# Fitting a helical minibinder to phytoene synthase

A lone tryptophan marked one end of the binding site on 15-cis-phytoene synthase, a carotenoid pathway enzyme, here from Alphaproteobacteria. From there, the long first helix of an 82-residue minibinder ran through a hydrophobic cleft to a charged rim.

Target sequence: MLSLAPERLADTMEERATPRPAALFASPTDRAICRDMIKTGSHSFYSASLLLPEALREGAYALYGFCRLSDDAVDVDGGQSQAIARLRSRLDGIYGGRPEPEAPDRCLADVVRTYGIPQAVFDALLEGFEWDVAGRRYETLAEVEAYGERVAGSVGAMMAALMGVRTPAMVERACDLGVAMQLTNIARDVGEDARQGRLYLPRMWFDEMGIDPDSWLANPCFTPEIGVLTERLLARAEILYRKADQAIARLPATVRPAIYAARLLYAEIGKVIKSHGHDSITRRASTTAARKAWLVGAAMQKAARPAPKGVLAIEQGVERPLVAAIARTQPAVLHTRRSQTVQDDLNWVIDLFSDLERRDRTGRRG

Starting binder: RRRRRFSFRTFLYNFQFFLMLIAFFYKFMEIVRKYRRDRDDSDDDDDDDDVDRRFMEDMKEFAELFLEFMEFVDDDFILDDD

Predicted complex (target, then binder):
């Protein structure tokens, strides 16, 4: 029972979902505990969360609480593999309808059922963590992308589910965005990762350059050949960002500017790396606040364009388990839409700034 | 130390990053929508001036909050251990 229908949930983020499941695991007290965990852990995030539509806010509180409880467990030395096994046990209980007696677990059980977040999303995330704990090496670019799918594509898939954006093509592109962002992080952190004994660049690429990756990792240094590897990774990330743009353009207008902003802010890191001659060994790229503000403005401009017509197609010949899993999962609530009002507001903002720019160029007022 | 070995802090930070951007966009559009309604309801020049002044005040407050968020983002989305 996979949904193949075109995107129908544009602008669902502006309205409350319809009736919740008849039986909830979390009490009002449990929900208050998760809310208080955010409130004490990140006051600014809590304040911002009050602006979010209900689905994103409930997801934020439950996921934050679950992750913070999990993060505290992972900080214990010598217990990383046991901590991951513990997380799997908690998730099995959540998806089995028997969450453990912790407020985050009960809240997450309600969220995953209500918004249709399949266990496969968390399974992928935890597998990526296991690969990190094991010190896994990656032979090919495809293997690096499989890692990125797990640790960052899963975030994209989870966000898509919470936003009610569930067609296979849209979820695929959400995963592509996550992978692109992870490849950018890998490209930025080559030196830092190497100094901690971590290598995410494909070992085959080192071989092609005549570099023994194990010898390089033992004494990491920058050379033009290492720069080529970083450049290749960023070139792949750019392809994935462009694929993601197809889906971002089709998002509900209520979230489209924010996702474009995230996409542009992350991709800018790659441009800074390029300006450093692809040296991520002795340098770590960052962007200025002024540049970030400009990119957010560019995101608003891109988001103001009307959504493209037509059905976005999935990539042929590639199976994506997260895409299939979300497509098969029915959320308990139906979202409603209100896309036209937000799009009109965006167009009005763009017209306002265009008019102000025109007046500045001509030196006229009025 | 342990920052690059586990994705939980990075996952949580990336999740929060997306939600913060969405929240700030919601606030921005709330301000715009309020201004457009207030201007449509305004019947004279003095009411128009008050509506415009409130809009500029709202936008100034928003910009201050957004700049504060941008400073948070300057740490490259990794939570500090301290």
């Amino acid at each position: 029972m996979l949904s193949l229908a075109p995107e129908r949930l544009a602008d669902t983020m502006e309205e409350r979902a319809t009736p919740r499941p008849a039986a909830l695991f979390a009490s009002p007290t449990d929900r208050a505990i998760c809310r208080d965990m955010i409130k004490t852990g990140s006051h600014s995030f809590y304040s911002a969360s009050l602006l979010l539509p209900e689905a994103l806010r409930e997801g934020a509180y439950a996921l934050y609480g679950f992750c913070r409880l999990s993060d505290d467990a992972v900080d214990v030395d010598g217990g990383q593999s046991q901590a991951i096994a513990r997380l799997r046990s908690r998730l099995d209980g959540i998806y089995g309808g028997r969450p453990e007696p912790e407020a985050p677990d009960r809240c997450l059980a309600d969220v995953v059922r209500t918004y249709g977040i399949p266990q496969a999303v968390f399974d992928a995330l935890l597998e990526g963590f296991e690969w990190d704990v094991a010190g896994r090496r990656y032979e090919t670019l495809a293997e690096v992308e499989a890692y990125g799918e797990r640790v960052a594509g899963s975030v994209g898939a989870m966000m898509a589910a919470l936003m009610g954006v569930r067609t296979p093509a849209m979820v695929e592109r959400a995963c592509d965005l996550g992978v692109a962002m992870q490849l950018t992080n890998i490209a930025r952190d080559v030196g830092e990762d190497a100094r901690q004994g971590r290598l995410y660049l494909p070992r085959m690429w080192f071989d092609e350059m005549g570099i023994d990756p194990d010898s390089w990792l033992a004494n990491p240094c920058f050379t033009p050949e290492i720069g080529v590897l970083t450049e290749r990774l960023l070139a792949r990330a750019e392809i994935l960002y462009r694929k993601a743009d197809q889906a971002i353009a089709r998002l509900p207008a209520t979230v489209r500017p924010a996702i474009y902003a995230a996409r542009l802010l992350y991709a800018e890191i790659g441009k800074v790396i390029k300006s450093h001659g692809h040296d991520s060994i002795t340098r770590r790229a960052s962007t200025t606040a002024a540049r970030k503000a400009w990119l957010v403005g560019a995101a608003m401009q891109k988001a103001a364009r009307p959504a493209p017509k037509g059905v976005l197609a999935i990539e042929q010949g590639v199976e994506r388990p997260l895409v299939a899993a979300i497509a098969r999962t029915q959320p308990a609530v139906l979202h409603t839409r209100r896309s036209q009002t937000v799009q009109d507001d965006l167009n009005w903002v763009i017209d306002l700034f265009s008019d102000l720019e025109r007046r500045d160029r001509t030196g006229r007022r009025g | 130390r342990r920052r690059r070995r586990f994705s939980f802090r990075t996952f949580l930070y990336n999740f929060q990053f997306f939600l913060m951007l969405i929240a700030f966009f919601y606030k921005f559009m709330e301000i715009v929508r309020k201004y457009r309604r207030d201007r449509d309801d305004s019947d004279d020049d003095d009411d128009d001036d008050d509506v415009d002044r409130r809009f500029m005040e709202d936008m100034k407050e928003f910009a201050e909050l957004f700049l504060e968020f941008m400073e948070f983002v300057d740490d490259d989305f990794i939570l500090d251990d301290d």

All structures and changes in binding were computed, not measured. Each step changed the parent sequence, meaning the best binder so far.

## The cleft and its edges

In step 1, Leu12→Thr + Phe18→Met + Leu19→Trp + Val32→Leu greatly hindered predicted binding. Binder Met18 lost the phenylalanine's contacts with target Val155, Met159 and Met181, while Trp19 occupied the leucine's pocket and also reached target Leu162. The larger ring may have crowded that pocket, although no change was tested alone.

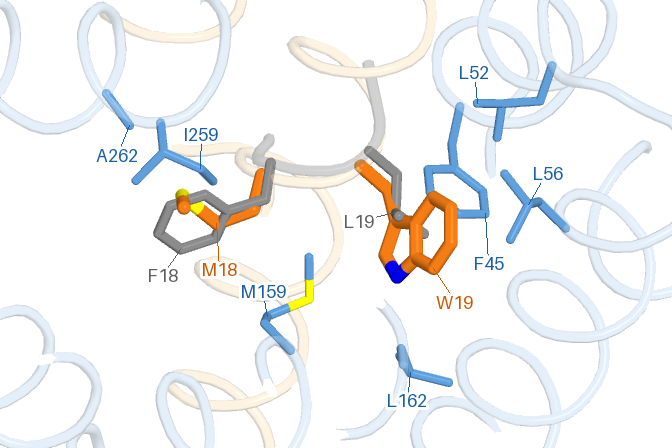
Leu19→Trp and Phe18→Met near target Phe45, Met159 and Ile259, with old side chains gray, new ones orange and target residues blue. Only one of the repeated predictions is pictured each time, with dashes for its possible hydrogen bonds; the text counts only contacts that most of the models share.

With Phe8→Tyr + Leu12→Lys + Phe17→Leu + Leu79→Lys in step 2, predicted affinity was retained. Binder Tyr8 hydrogen-bonded to target Asp71 and Lys12 formed a salt bridge with it, but binder Arg9 lost its bridges to target Asp71 and Asp75. These polar gains and losses possibly cancelled.

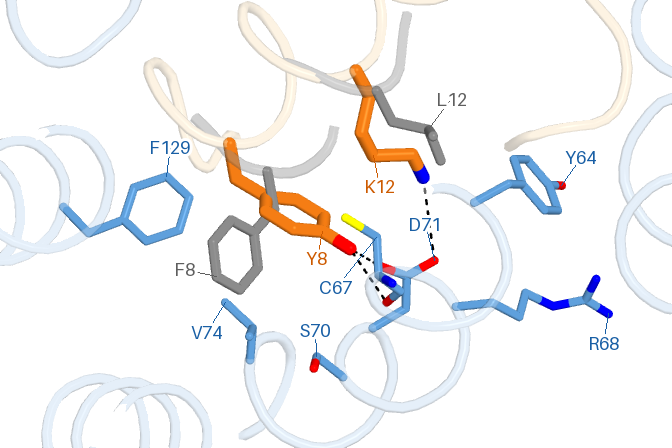
Phe8→Tyr and Leu12→Lys beside target Tyr64, Asp71 and Phe129.

Carrying Phe15→Val + Phe17→His + Met29→Glu + Arg36→Phe in step 3, the binder formed a weaker modelled interaction than the parent sequence. Val15 kept only target Met159 from a broad hydrophobic pocket, the other new residues made no steady contact, and the pose shifted. Removing the salt bridge to target Asp345 while placing an acid nearby may have added to the cost.

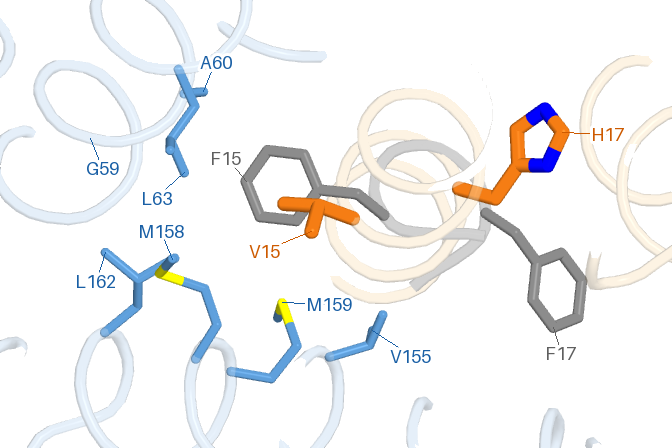
Phe15→Val and Phe17→His with target Ala60, Leu63 and Met159.

## The charged rim and the pockets beside it

In step 4, Arg4→Leu + Arg5→Ser + Gln16→Glu + Val73→Leu was predicted to be binding-neutral. In a shifted pose, binder position 4 exchanged a salt bridge with target Asp189 for packing against target Asp71 and Val74 and a backbone hydrogen bond, apparently an even trade.

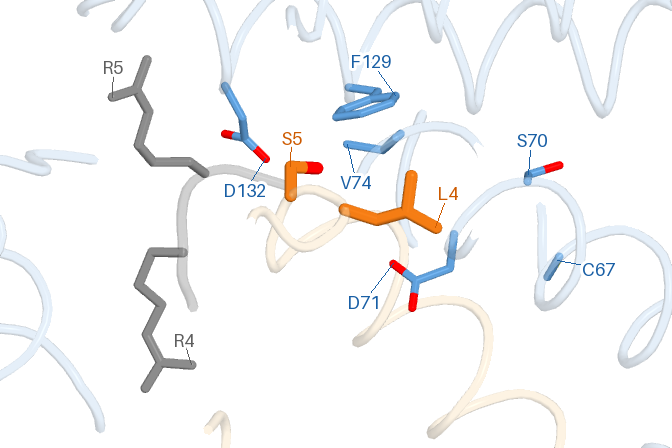
Arg5→Ser and Arg4→Leu near target Asp71, Val74 and Phe129, with the old binder laid onto the new pose.

After Phe6→Asn + Gln16→Leu + Lys27→Leu + Met29→Tyr in step 5, computed affinity stayed about level. Binder Asn6 touched target Phe129, where phenylalanine had lacked a steady partner, and Tyr29 met target Val342 and Leu346 instead of Asp345. Both leucines kept their predecessors' contacts.

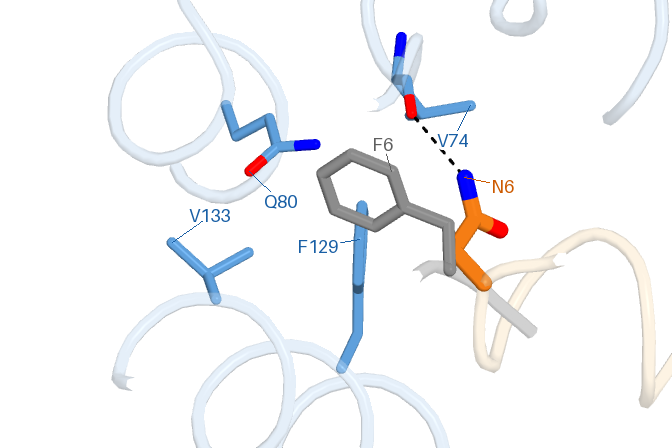
Phe6→Asn near target Val74, Gln80 and Phe129.

Bearing Phe6→Lys + Leu12→Arg + Asn14→Met + Tyr26→His in step 6, the binder made a stronger predicted interaction and became the parent sequence. As the pose shifted, Lys6 bridged to target Asp189 and Asp193. Arg12 replaced packing on target Tyr64 with a hydrogen bond and paired with target Asp71. Met14 settled against target Ala152, Val155 and Met181, where asparagine had hardly engaged, while His26 kept only target Pro53. Complementary charge and added hydrophobic burial plausibly both contributed.

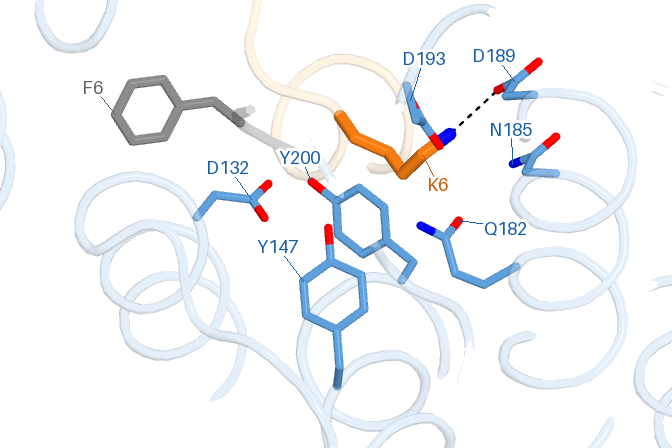
Phe6→Lys with target Asp189, Asp193 and Tyr200, the old binder superimposed on the new pose.

In step 7, Arg4→Leu + Lys6→Pro + Phe15→Leu + Phe18→Leu had little effect on predicted binding. Binder positions 4 and 6 lost their salt bridges, although Pro6 rested on target Arg198 and Tyr200. Leu15 and Leu18 touched much less of the cleft than the rings had. The contacts did not explain this tolerance.

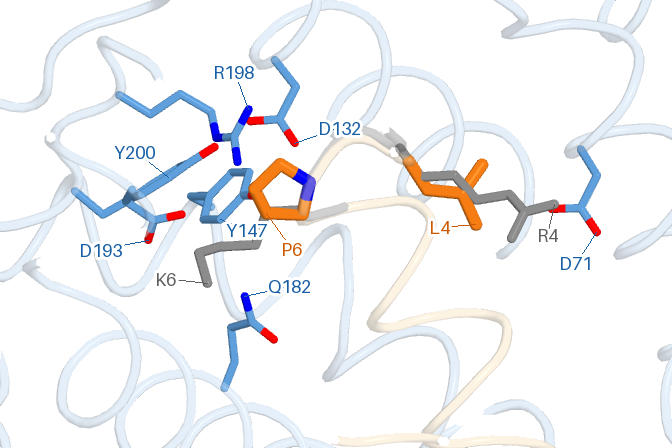
Lys6→Pro and Arg4→Leu near target Asp71, Arg198 and Tyr200.

## The middle of the long helix

With Arg5→Glu + Met14→Phe + Leu21→Gln + Tyr35→Phe in step 8, expected affinity was preserved. Binder Glu5 turned a like-charge encounter with target Arg198 into a salt bridge, but now faced the like charge of target Asp132. Phe14 extended to target Gln182, Asn185 and Tyr266, perhaps offsetting Gln21's loss of target Ala261 and Leu265.

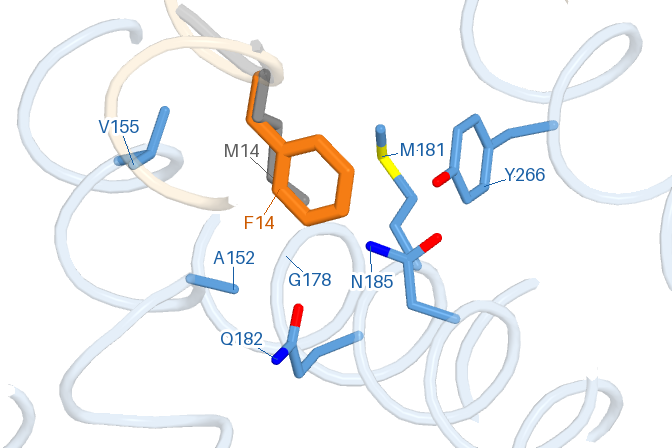
Met14→Phe among target Val155, Met181, Asn185 and Tyr266.

Carrying Phe15→Ile + Met20→Gln + Ala23→Gly + Asp41→Arg in step 9, the binder roughly matched the parent sequence in modelled strength. Ile15 still reached target Leu63, and Gln20 still lay against target Phe45 and Ala48. Gly23 only grazed the alanine's former neighbors, suggesting that this spot needed little bulk.

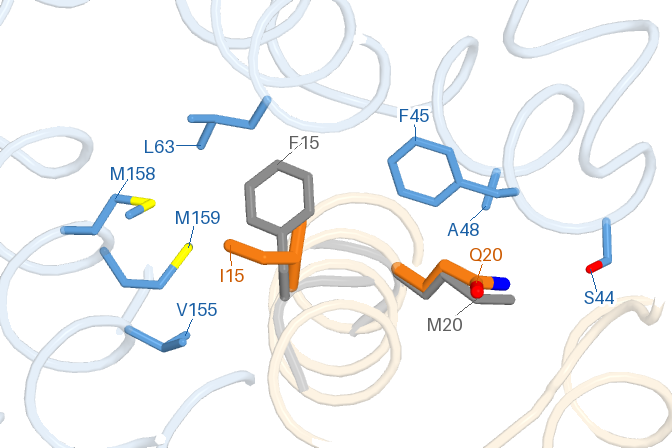
Phe15→Ile and Met20→Gln with target Phe45, Ala48 and Leu63.

In step 10, Arg5→Ser + Phe17→Met + Val32→Ala + Asp76→Leu neither helped nor hindered predicted binding appreciably. Binder Met17 preserved the ring's contacts with target Met181, Ala262 and Tyr266, as a flexible hydrophobic substitute often can. Ala32 largely withdrew from target Trp348 and Val349.

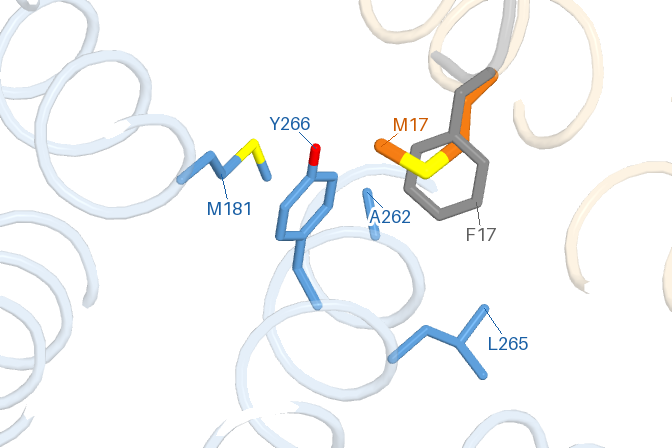
Phe17→Met beside target Met181, Ala262, Leu265 and Tyr266.

## Both helices and the tail

After Phe8→Gln + Leu65→His + Met70→Leu + Ile78→Phe in step 11, predicted affinity improved, and these changes joined the parent sequence. Binder Gln8 kept the ring's packing with target Val74 and Phe129 and added a hydrogen bond to the backbone of target Ser70. Leu70 left target Leu265 but gained Ala293, Val296 and a backbone hydrogen bond to Lys292. His65 and Phe78 scarcely met the target, so positions 8 and 70 seemed the likelier contributors, though neither was isolated.

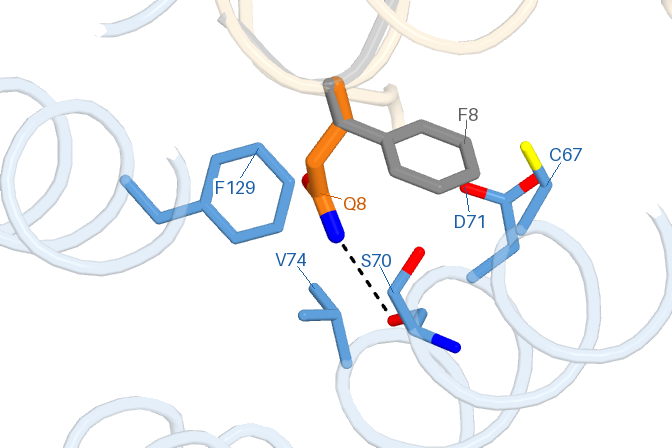
Phe8→Gln with target Ser70, Val74 and Phe129.

Bearing Met14→Ile + Ala23→Leu + Leu70→Phe + Phe78→Val in step 12, the binder formed a far weaker computed interaction. Ile14 lost target Ala152, and Phe70 retained only packing on target Lys292. Leu23 brought bulk against target Ala48, Ser49 and Leu52, while neighboring binder Ile22 lost Leu52. Crowding there may have disturbed the helix.

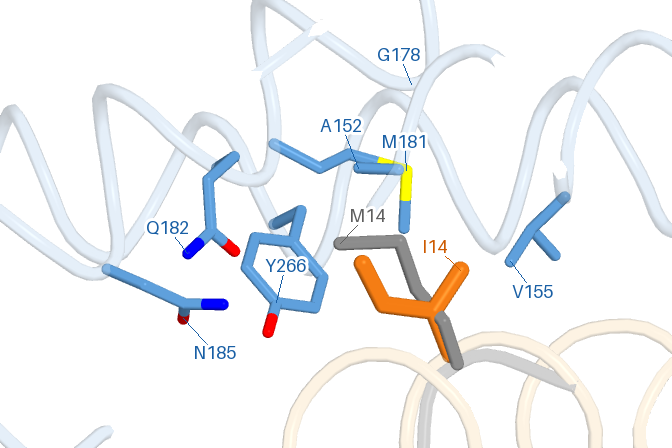
Met14→Ile near target Ala152, Val155 and Met181.

In step 13, Phe25→Leu + Phe77→Gly + Phe78→Tyr + Asp80→Ser was modelled as binding-neutral. Binder Leu25 gave up target Ala261 and Met300 but still covered Pro257, Ala258 and Val296, which apparently sufficed. The changed tail residues made little contact before or after.

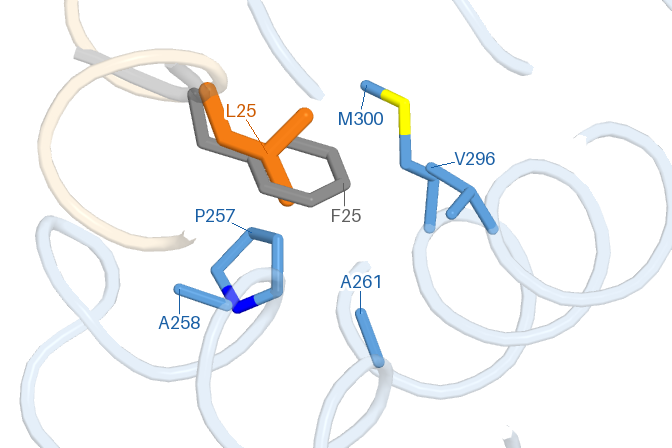
Phe25→Leu with target Pro257, Ala258, Val296 and Met300.

## The N-terminal loop and the cleft wall

With Arg3→Gly + Arg5→Ser + Ser7→Gly + Gln16→Glu in step 14, predicted affinity held steady. Binder position 3 lost its salt bridge to target Glu192, but Ser5 hydrogen-bonded to target Asp132. Gly7 bonded to target Asp132 and Tyr147 through its backbone, which required no side chain.

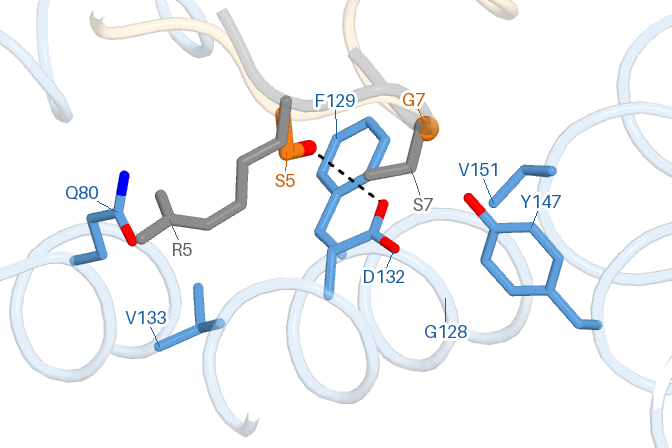
Ser7→Gly and Arg5→Ser near target Gln80, Asp132 and Tyr147.

Carrying Arg5→Lys + Met20→Gly + Ala23→Leu + Val32→Lys in step 15, the binder made a weaker predicted interaction than the parent sequence. Lys5 lost a hydrogen bond to target Gln80, Gly20 abandoned target Ser44, Phe45 and Ala48, and Lys32 left target Trp348 and Val349. As in step 12, Leu23 coincided with binder Ile22 losing target Leu52 and binder Arg12 losing its bond to target Tyr64, again suggesting crowding.

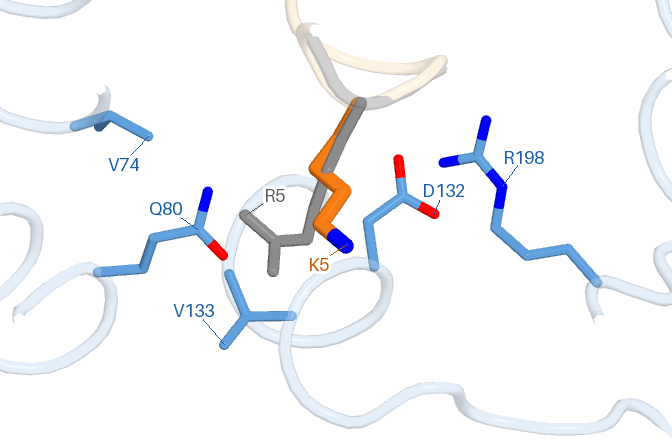
Arg5→Lys beside target Gln80, Asp132 and Arg198.

## The interface as a whole

The best design came from step 11 and was predicted to bind far better than the start. It combined Phe6→Lys + Leu12→Arg + Asn14→Met + Tyr26→His with Phe8→Gln + Leu65→His + Met70→Leu + Ile78→Phe.

Final binder: RRRRRKSQRTFRYMFQFFLMLIAFFHKFMEIVRKYRRDRDDSDDDDDDDDVDRRFMEDMKEFAEHFLEFLEFVDDDFFLDDD

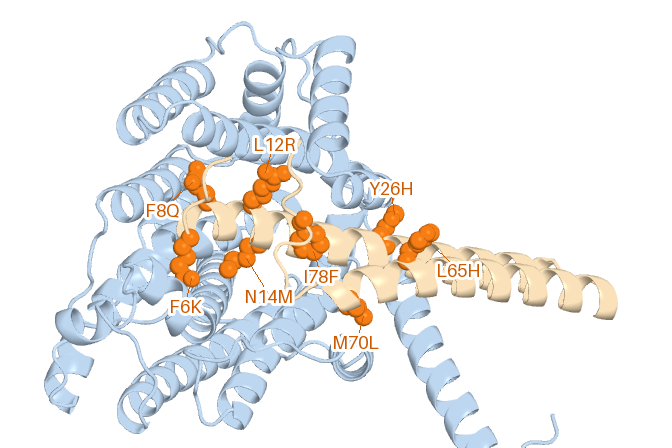
The final complex, with the target pale blue, the binder pale orange and side chains differing from the start as orange spheres.

The predictions favored a hydrophobic core at binder positions 11, 14, 15, 17 to 22 and 25, extended by positions 28 and 32 toward target Val349 and Trp348. Aromatic rings were not always required: leucine was tolerated at 15, 18 and 25, and methionine at 17. At the acidic rim, the favored binder carried positive side chains at 6 and 12 and a hydrogen-bonding glutamine at 8, while leucine at 70 seated the second helix. Binder positions 3 to 5 and the tail were permissive.

The predictions also favored keeping binder position 23 small. Because changes always came in groups, the other warnings remained tentative: avoid tryptophan at 19, isoleucine at 14 together with phenylalanine at 70, glycine at 20 together with lysine at 32, and an acid at 29 combined with the loss of Arg36 opposite target Asp345.